The target is the ribonucleotide reduction protein NrdI from the Bacillus cereus group.

Target sequence: MEKIDLLYDSMTGNVKRFANKFTEFSFNTKPIKSISKIENEFILLTYTTGIAQIPPTTKEFLETHKSLLPEMCLGVVSSGNRNWGDNFAASGDKIEAEYHIRLLHKIEMAGSKKDVDIITQKVNIICSNNPFHKFNEPSTNMFPRKIDTILS

Starting binder sequence: MSKELRRARKLIRRRYSDPEEQLEYISYIMDALFRAEEGPEEDDDEDKEQTELASAVLSADDDDEIDAAAEALLEFFEKKLAQ

In silico complex, binder last:
């Protein structure tokens, strides 16, 4: 798998701490404020602000790069606090509805290693189903193809 | 923590006139107070500062101390947003 960016937005440190749990070589972690040009496929890691709202900084990023999202954004992960009940991590639902970006996973606060494993598995499935993603990348020497049509 | 949150909400309502902005800062304060119980990330000076400020809210002995600590934490987030 070629390098995929983990782009994160973090006000209170939860999402930054979660992003730092991804220690695999194939992920390159950067804050969205450092991004002026999208050069690699990426996952967006963000939080939920106020009541079920997309952070203004995340929204600005998505609007700035809107035309590239279908091609370059593999999905979004949203963080929340379960004390918000039905609004738990709902920024991810709003991003999916407004920008047509796949919501990969919701995490509570800074998440866990189980959350990392789930997200990594989903990304591997997405990349395996995209033949153009593998052009000119001999490092994709996969064993017999396994099609997993279940995405949870 | 409920007294600290009630006082922080009161300060936020006085400090910001926009209801949406008020809710954003309430969510930042809540997250910071919950995160302070986990301790800061080592090598992250900003996280250490946030944790220190949030811990000051949680350890305050009276309403004036709560208010002063909460205001400092609000200023931390205001500065961060201005960057």
């Amino acid at each position: 798998m070629e390098k995929i960016d983990l782009l994160y937005d973090s006000m209170t440190g939860n999402v930054k701490r979660f992003a730092n749990k991804f220690t695999e070589f194939s992920f390159n972690t950067k804050p969205i404020k450092s991004i002026s040009k999208i050069e690699n496929e990426f996952i967006l890691l963000t939080y939920t602000t106020g009541i079920a709202q997309i952070p203004p900084t995340t929204k600005e990023f998505l609007e700035t790069h809107k035309s590239l999202l279908p091609e370059m954004c593999l999905g979004v992960v949203s963080s929340g606090n379960r004390n918000w009940g039905d609004n738990f991590a709902a920024s991810g639902d709003k991003i999916e509805a407004e920008y047509h970006i796949r919501l990969l996973h919701k995490i509570e606060m800074a998440g866990s290693k189980k959350d990392v494993d789930i997200i990594t598995q989903k990304v591997n499935i997405i990349c395996s189903n995209n033949p153009f993603h593998k052009f000119n990348e001999p490092s994709t020497n996969m064993f017999p193809r396994k099609i997993d049509t279940i995405l949870s | 923590m409920s007294k600290e949150l009630r006082r922080a909400r009161k300060l936020i309502r006085r400090r910001y006139s926009d209801p949406e902005e008020q809710l954003e800062y309430i969510s930042y304060i809540m997250d910071a107070l919950f995160r302070a119980e986990e301790g800061p990330e080592e090598d992250d000076d900003e996280d250490k500062e946030q944790t220190e400020l949030a811990s000051a809210v949680l350890s305050a002995d009276d309403d004036d101390e709560i208010d002063a600590a909460a205001e400092a934490l609000l200023e931390f987030f205001e500065k961060k947003l201005a960057q």

All structures and outcomes described here were predicted by a model, and none was measured in an experiment.

## Variant 1

Four binder mutations came together: F to Q at position 34, R to Y at 35, E to D at 38 and D to E at 43. The modelled interface improved, and this variant became the running best. On helix 2, Q34 hydrogen-bonded to target N81 and rested against M109, both of which phenylalanine had only grazed. Y35 gave up arginine's hydrogen bonds to target T12 and N14 but lay against R17, plausibly relieving repulsion between positive charges. Binder positions 38 and 41 lost their salt bridges to target R17, and loop residue 43 stayed out of contact. No single mutation could be credited.

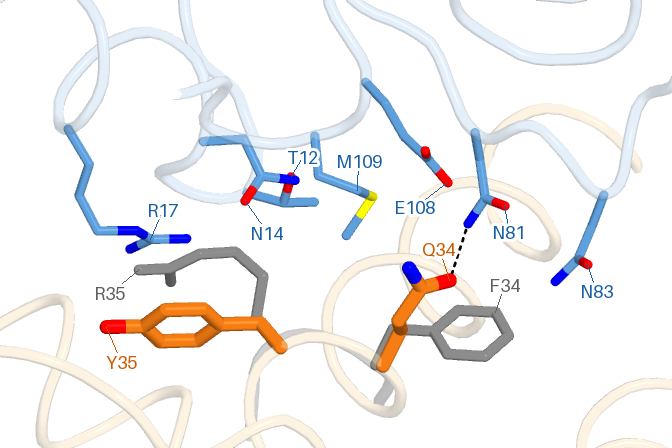
R to Y at 35 and F to Q at 34, with old side chains gray, new ones orange, and target residues, including R17, N81 and M109, blue. In every panel, a dashed line is a polar contact in that particular model; the discussion ignores those that don't recur across predictions.

## Variant 2

Q to S at position 34 ranked lower than the running best and was dropped. Serine lost the hydrogen bond to target N81 and hardly reached M109, so it was probably too short for this site.

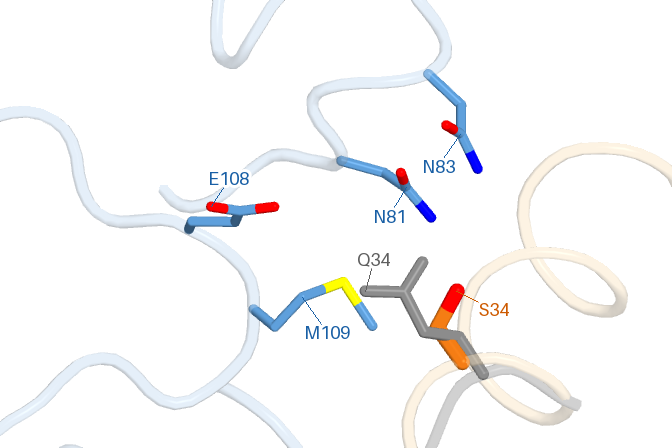
Q to S at 34, beside target N81, N83, E108 and M109.

## Variant 3

D to V at position 47 with K to N at 80 was predicted to be very harmful. On helix 3, uncharged valine could not keep aspartate's salt bridges to target K16 and R17. On helix 4, the shorter asparagine lost lysine's packing and backbone hydrogen bond at target M11. Either loss could have contributed, and neither mutation was kept.

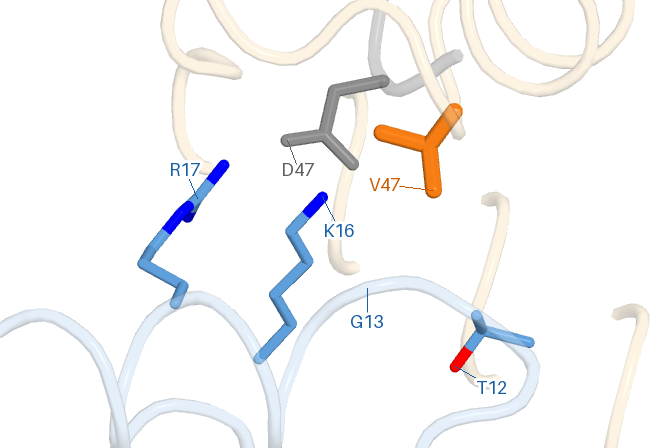
D to V at 47, near target G13, K16 and R17.

## Variant 4

This variant combined L to F at position 23, D to N at 31, Q to G at 50 and L to F at 81. It ranked far lower and was discarded. The model could not place it reliably, leaving its contacts unknown. Previously, binder L23 and L81 had touched target I51 and M11, respectively, while D31 had hydrogen-bonded to target N81, and Q50 to the target's T12 backbone. The damage could not be traced to one site.

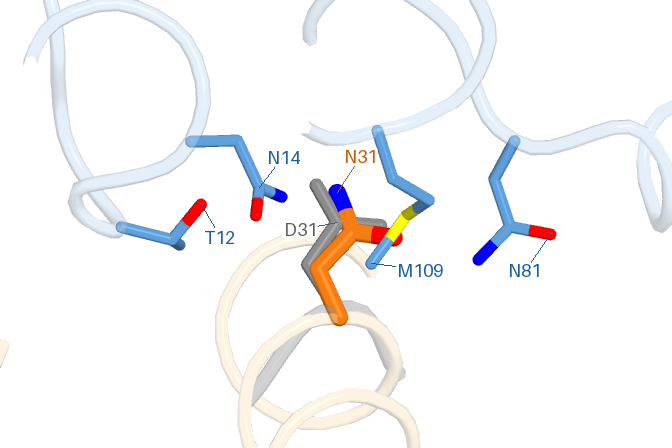
D to N at 31, with the variant overlaid on the earlier pose near target T12, N81 and M109.

## Variant 5

With K to Y at position 80, the modelled interface deteriorated, so lysine stayed. Tyrosine still touched target M11 and added hydrogen bonds to D9, S10 and K33, but lost the bond to the M11 backbone. Binder Y28 also lost its packing against target T12, and binder Q50 moved its hydrogen bond from T12 to M11. The ring may have won its new contacts by disturbing the fit around this target loop.

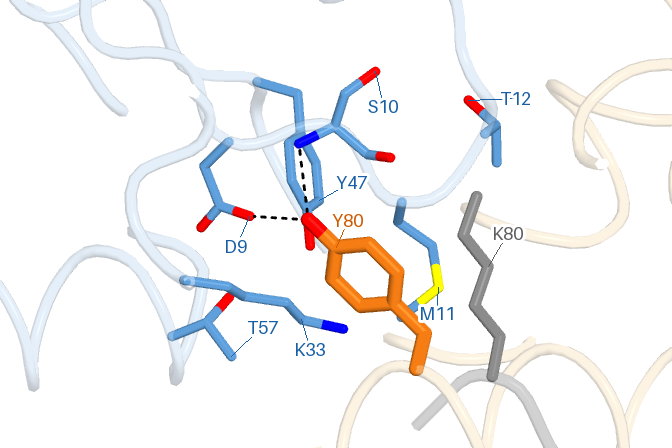
K to Y at 80, among target D9, S10, M11 and K33.

## Variant 6

L to A at position 23 and S to A at 27 made the design less likely to bind, by the model, and were set aside. A23 fitted against target G50 as well as I51. A27 still met target W84 but had no hydroxyl for serine's hydrogen bond to the G50 backbone. That loss was a plausible cause, though it was not tested alone.

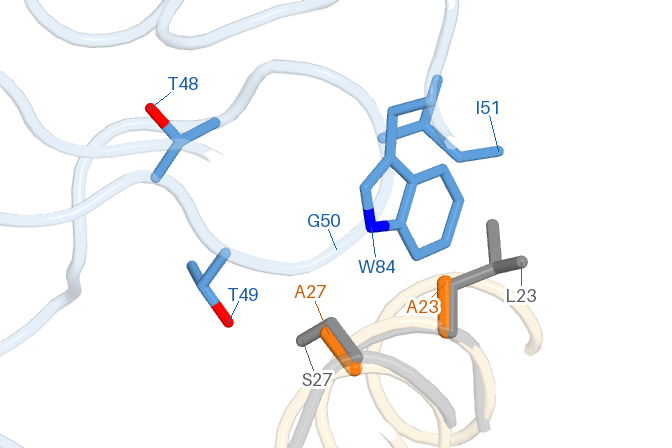
S to A at 27 and L to A at 23, by target G50, I51 and W84.

## Variant 7

The mutations were R to Q at position 7, E to R at 24, S to Q at 27 and A to P at 72. Together they ranked lower and were not retained. R24 kept contact with target T49, and Q27 kept the bond to target G50. However, Q27 no longer met target W84, and binder M30 lost target N83 and W84, suggesting a poorer fit. Positions 7 and 72 lay outside the interface, although proline could have strained helix 4.

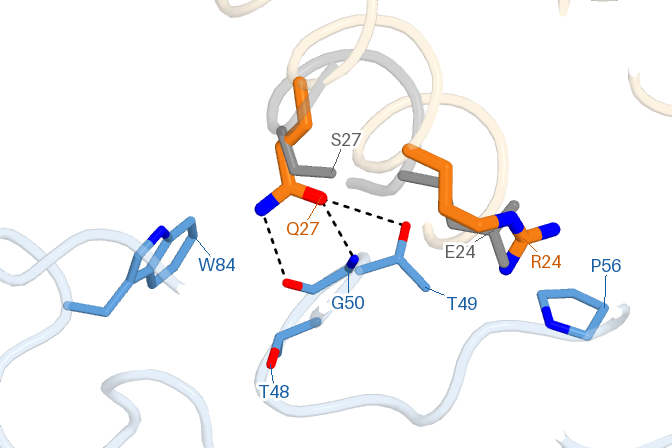
S to Q at 27 and E to R at 24, near target T49, G50 and W84.

## Variant 8

Y to Q at position 35 plus F to T at 77 was predicted to be severely harmful, and the running best stood. No dependable binding arrangement emerged. Y35 had rested on target R17, and F77 on target M11 and T12, so removing both rings may have loosened separate parts of the interface at once.

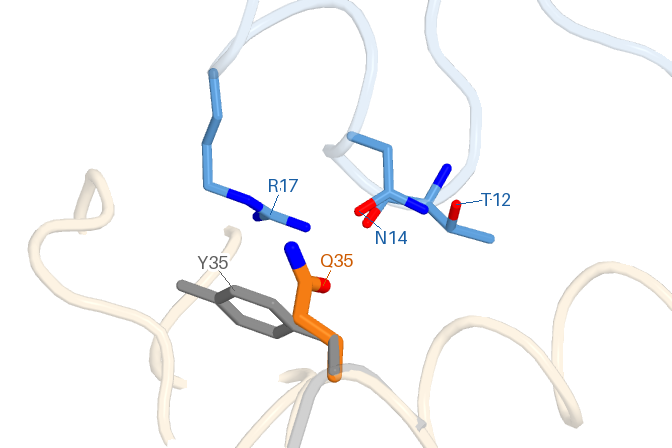
Y to Q at 35, with the variant superimposed on the earlier pose beside target T12, N14 and R17.

## Variant 9

L to A at position 23, now with E to G at 42, ranked higher and became the running best. A23 again met both target G50 and I51, while loop position 42 made no lasting contact before or after. Binder M30, D31 and Y35 gained contacts with target N81, N14 and G13, respectively, although other contacts disappeared, including binder Q34's hydrogen bond to N81. A smaller side chain or a more flexible loop may have let helix 2 settle differently. The result also cast more suspicion on A27 in variant 6.

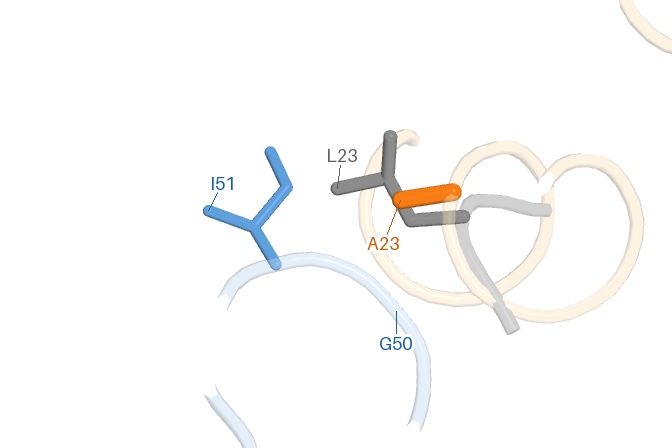
L to A at 23, against target G50 and I51.

## Variant 10

P to L at position 40 was predicted to be harmful, and proline remained. In this binder loop, leucine pressed against target R17, which proline had only brushed. Meanwhile, the backbones of binder D31 and Y35 lost their hydrogen bonds to target N14 and R17. Proline's rigidity may have supported that arrangement.

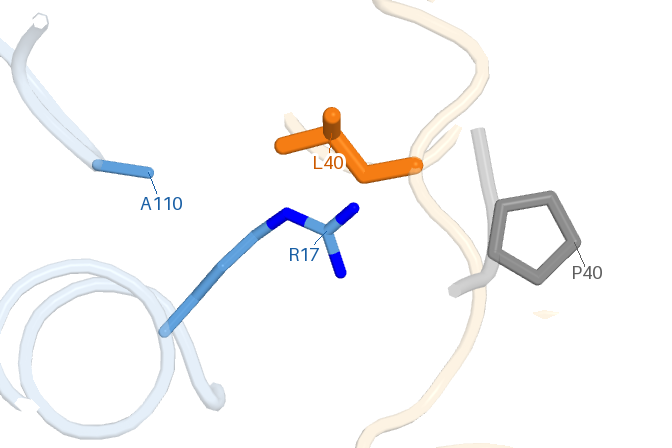
P to L at 40, near target R17 and A110.

## Variant 11

D to N at position 47 with F to V at 77 left the ranking about the same and was not adopted. N47 lost the salt bridge to target K16, and V77 no longer reached target M11 or T12. New hydrogen bonds from binder E24 to target T49 and G50 may have compensated. Neither the charge nor the ring appeared indispensable here.

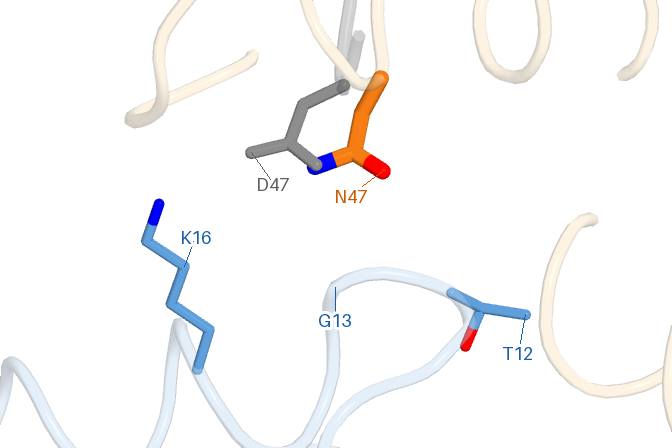
D to N at 47, beside target T12, G13 and K16.

## Variant 12

M to L at position 30 and Y to Q at 35 were together predicted to be harmless, leaving the running best in place. L30 kept target N81 and N83 but lost W84. Q35 hydrogen-bonded to target T12, N14 and R17, apparently a fair exchange for tyrosine's packing on this polar surface.

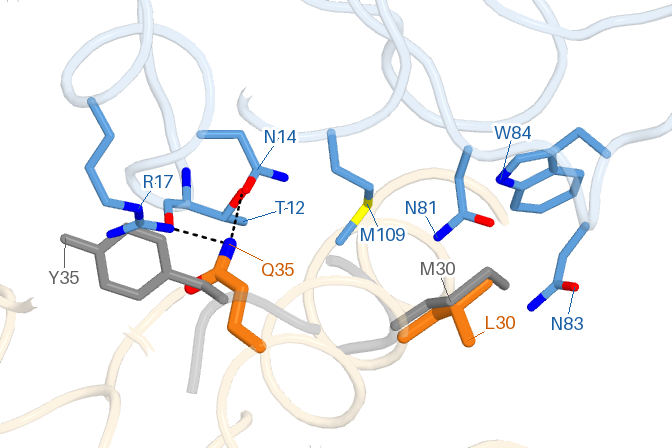
Y to Q at 35 and M to L at 30, with target T12, N14, R17, N83 and W84.

## Variant 13

D to S at position 38 made little difference to the ranking and was not carried forward. Aspartate had only skimmed target R17 and serine made no stable contact, suggesting that there was little to lose.

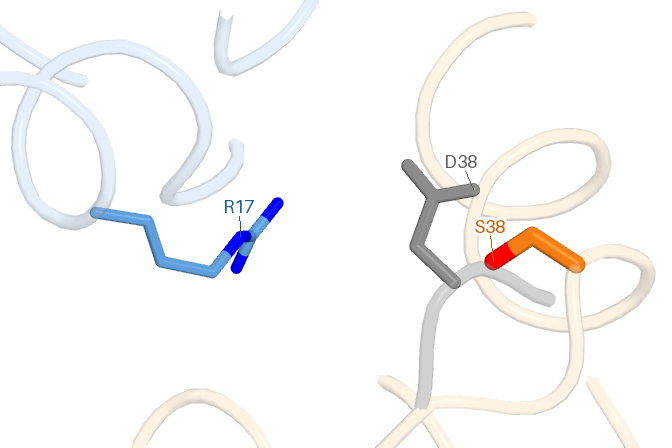
D to S at 38, near target R17.

## Variant 14

R to Q at position 7 with Y to Q at 35 ranked about level with the running best, which stayed. Position 7, on helix 1, remained out of contact. Q35 again hydrogen-bonded to target T12, N14 and R17. Its tolerance here suggested that variant 8 had suffered from T77, the combination or the earlier background.

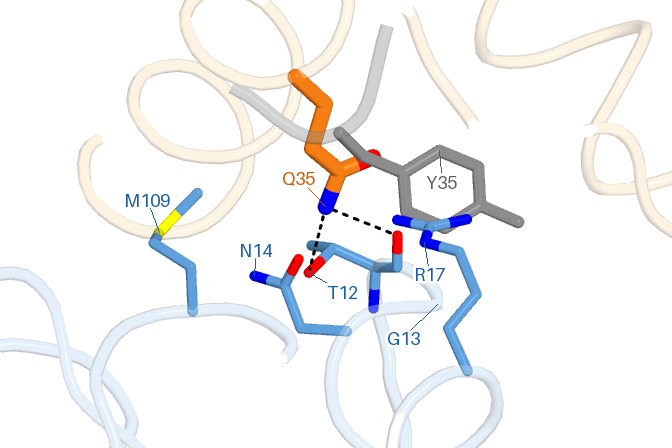
Y to Q at 35, among target T12, G13, N14 and R17.

## Variant 15

D to N at position 31 and K to F at 80 made binding far less likely, by the model, and were rejected. The binder's placement became too uncertain to read contacts. D31 had sat against target T12 and M109 and hydrogen-bonded to N81 and N14, while K80 had bonded to the target's M11 backbone, which a phenyl ring cannot do. Both variants carrying N31 fared badly, but replacing K80 alone had also hurt.

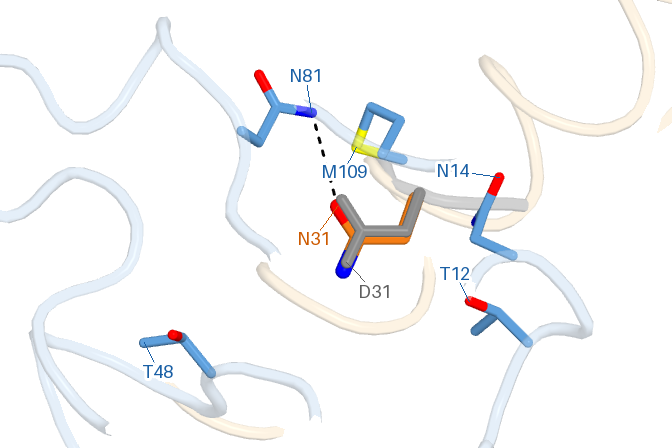
D to N at 31, beside target T12, N14, N81 and M109.

## Variant 16

I to H at position 26 was predicted to be neutral and was not kept. Isoleucine had leaned on target W84 from helix 2, whereas histidine scarcely reached it, so this contact seemed to contribute little.

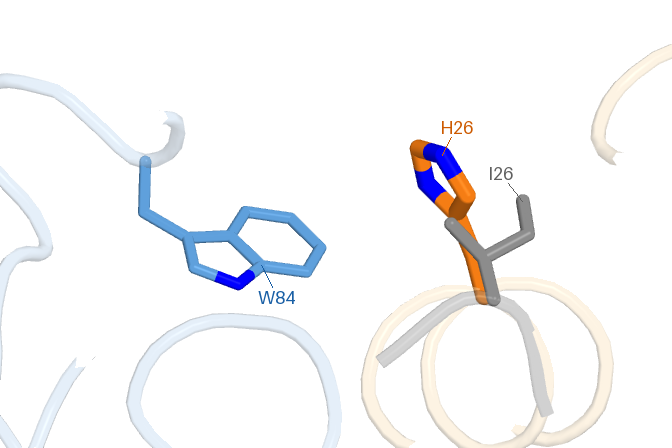
I to H at 26, next to target W84.

## Variant 17

With A to L at position 23 and D to W at 38, the modelled interface deteriorated sharply, and both were dropped. L23 kept target I51 but lost G50, and bulky W38 found no steady partner. Binder M30 lost target N81, and backbone hydrogen bonds from the binder to target N14 and R17 vanished. This partly undid variant 9, consistent with a preference for alanine, though tryptophan may have shared the blame.

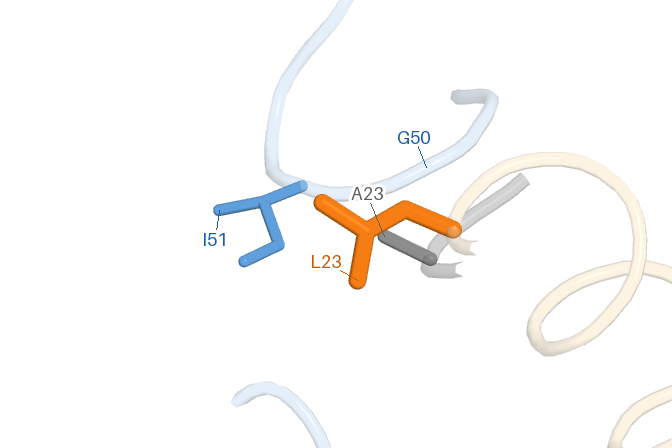
A to L at 23, against target G50 and I51.

## Variant 18

D to E at position 47 was predicted to be helpful and joined the running best. Both acids formed a salt bridge with target K16, and binder Y28 lost its contact with target T12. Glutamate's extra reach may have eased the bridge's geometry, but the contacts did not explain the gain.

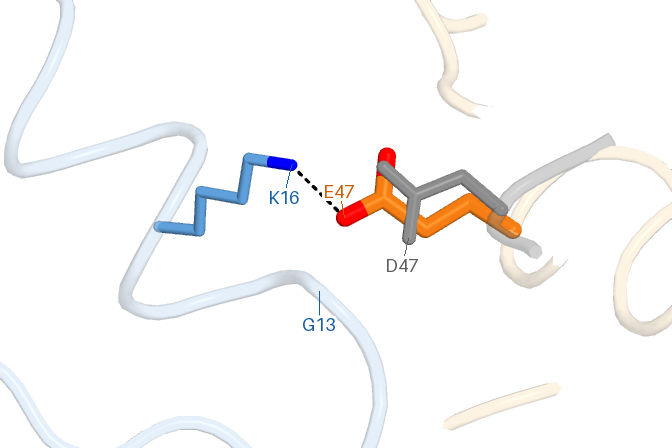
D to E at 47, near target G13 and K16.

## Variant 19

P to K at position 40 with D to E at 44 ranked far lower and was discarded. Neither new loop residue held a target contact, so D44's salt bridge to target K16 was lost despite the conserved charge. Binder Y35 also parted from target G13 and N14. As in variant 10, removing proline may have reshaped the loop, though the two mutations were not separated.

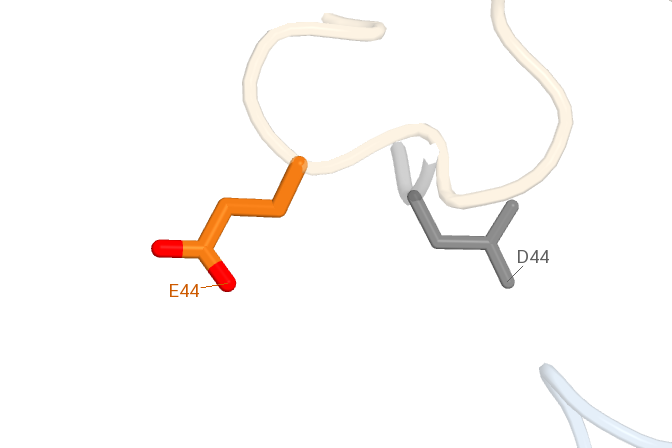
D to E at 44, with the old binder overlaid on the new pose and no target residue close enough to draw.

## The final design and the target's preferences

Variant 18 was the best overall and ranked far higher than the start. It carried A23, Q34, Y35, D38, G42, E43 and E47.

Final binder sequence: MSKELRRARKLIRRRYSDPEEQAEYISYIMDALQYAEDGPEGEDDEEKEQTELASAVLSADDDDEIDAAAEALLEFFEKKLAQ

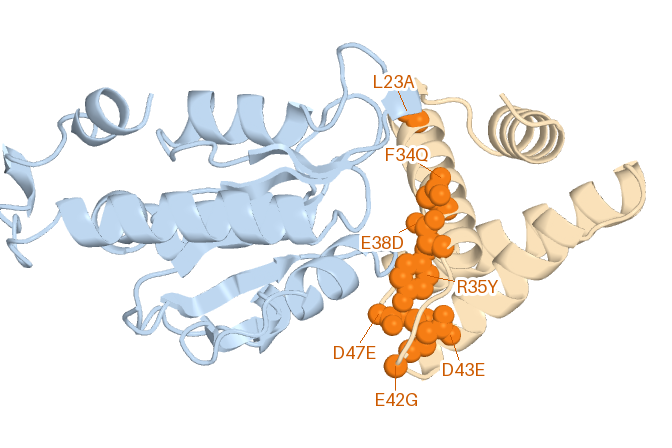
The final complex, with the target pale blue, the binder pale orange and side chains that differ from the start as orange spheres.

The predictions favored an interface carried by binder helix 2. At one end, small A23 and S27 met the target's G50 and I51 loop, with serine supplying a hydrogen bond. Aromatic Y28 spanned target M11 and T49, and flexible M30 covered target N81, N83 and W84. Aspartate at 31 bonded to target N81, glutamine at 34 had the length to reach target M109, and uncharged tyrosine or glutamine at 35 suited target N14 and R17.

Around that helix, the model favored acids facing target K16, with aspartate at 44 and preferably glutamate at 47. Binder Q50 and K80 hydrogen-bonded to the target backbone at T12 and M11, where binder F77 added packing that was dispensable in one variant.

The predictions argued against shortening binder Q34, replacing P40 or putting a ring at 80, even when new contacts appeared. With less certainty, because those mutations came in combinations, they also disfavored replacing S27, D31 or D44, or adding bulk at 23 and 38.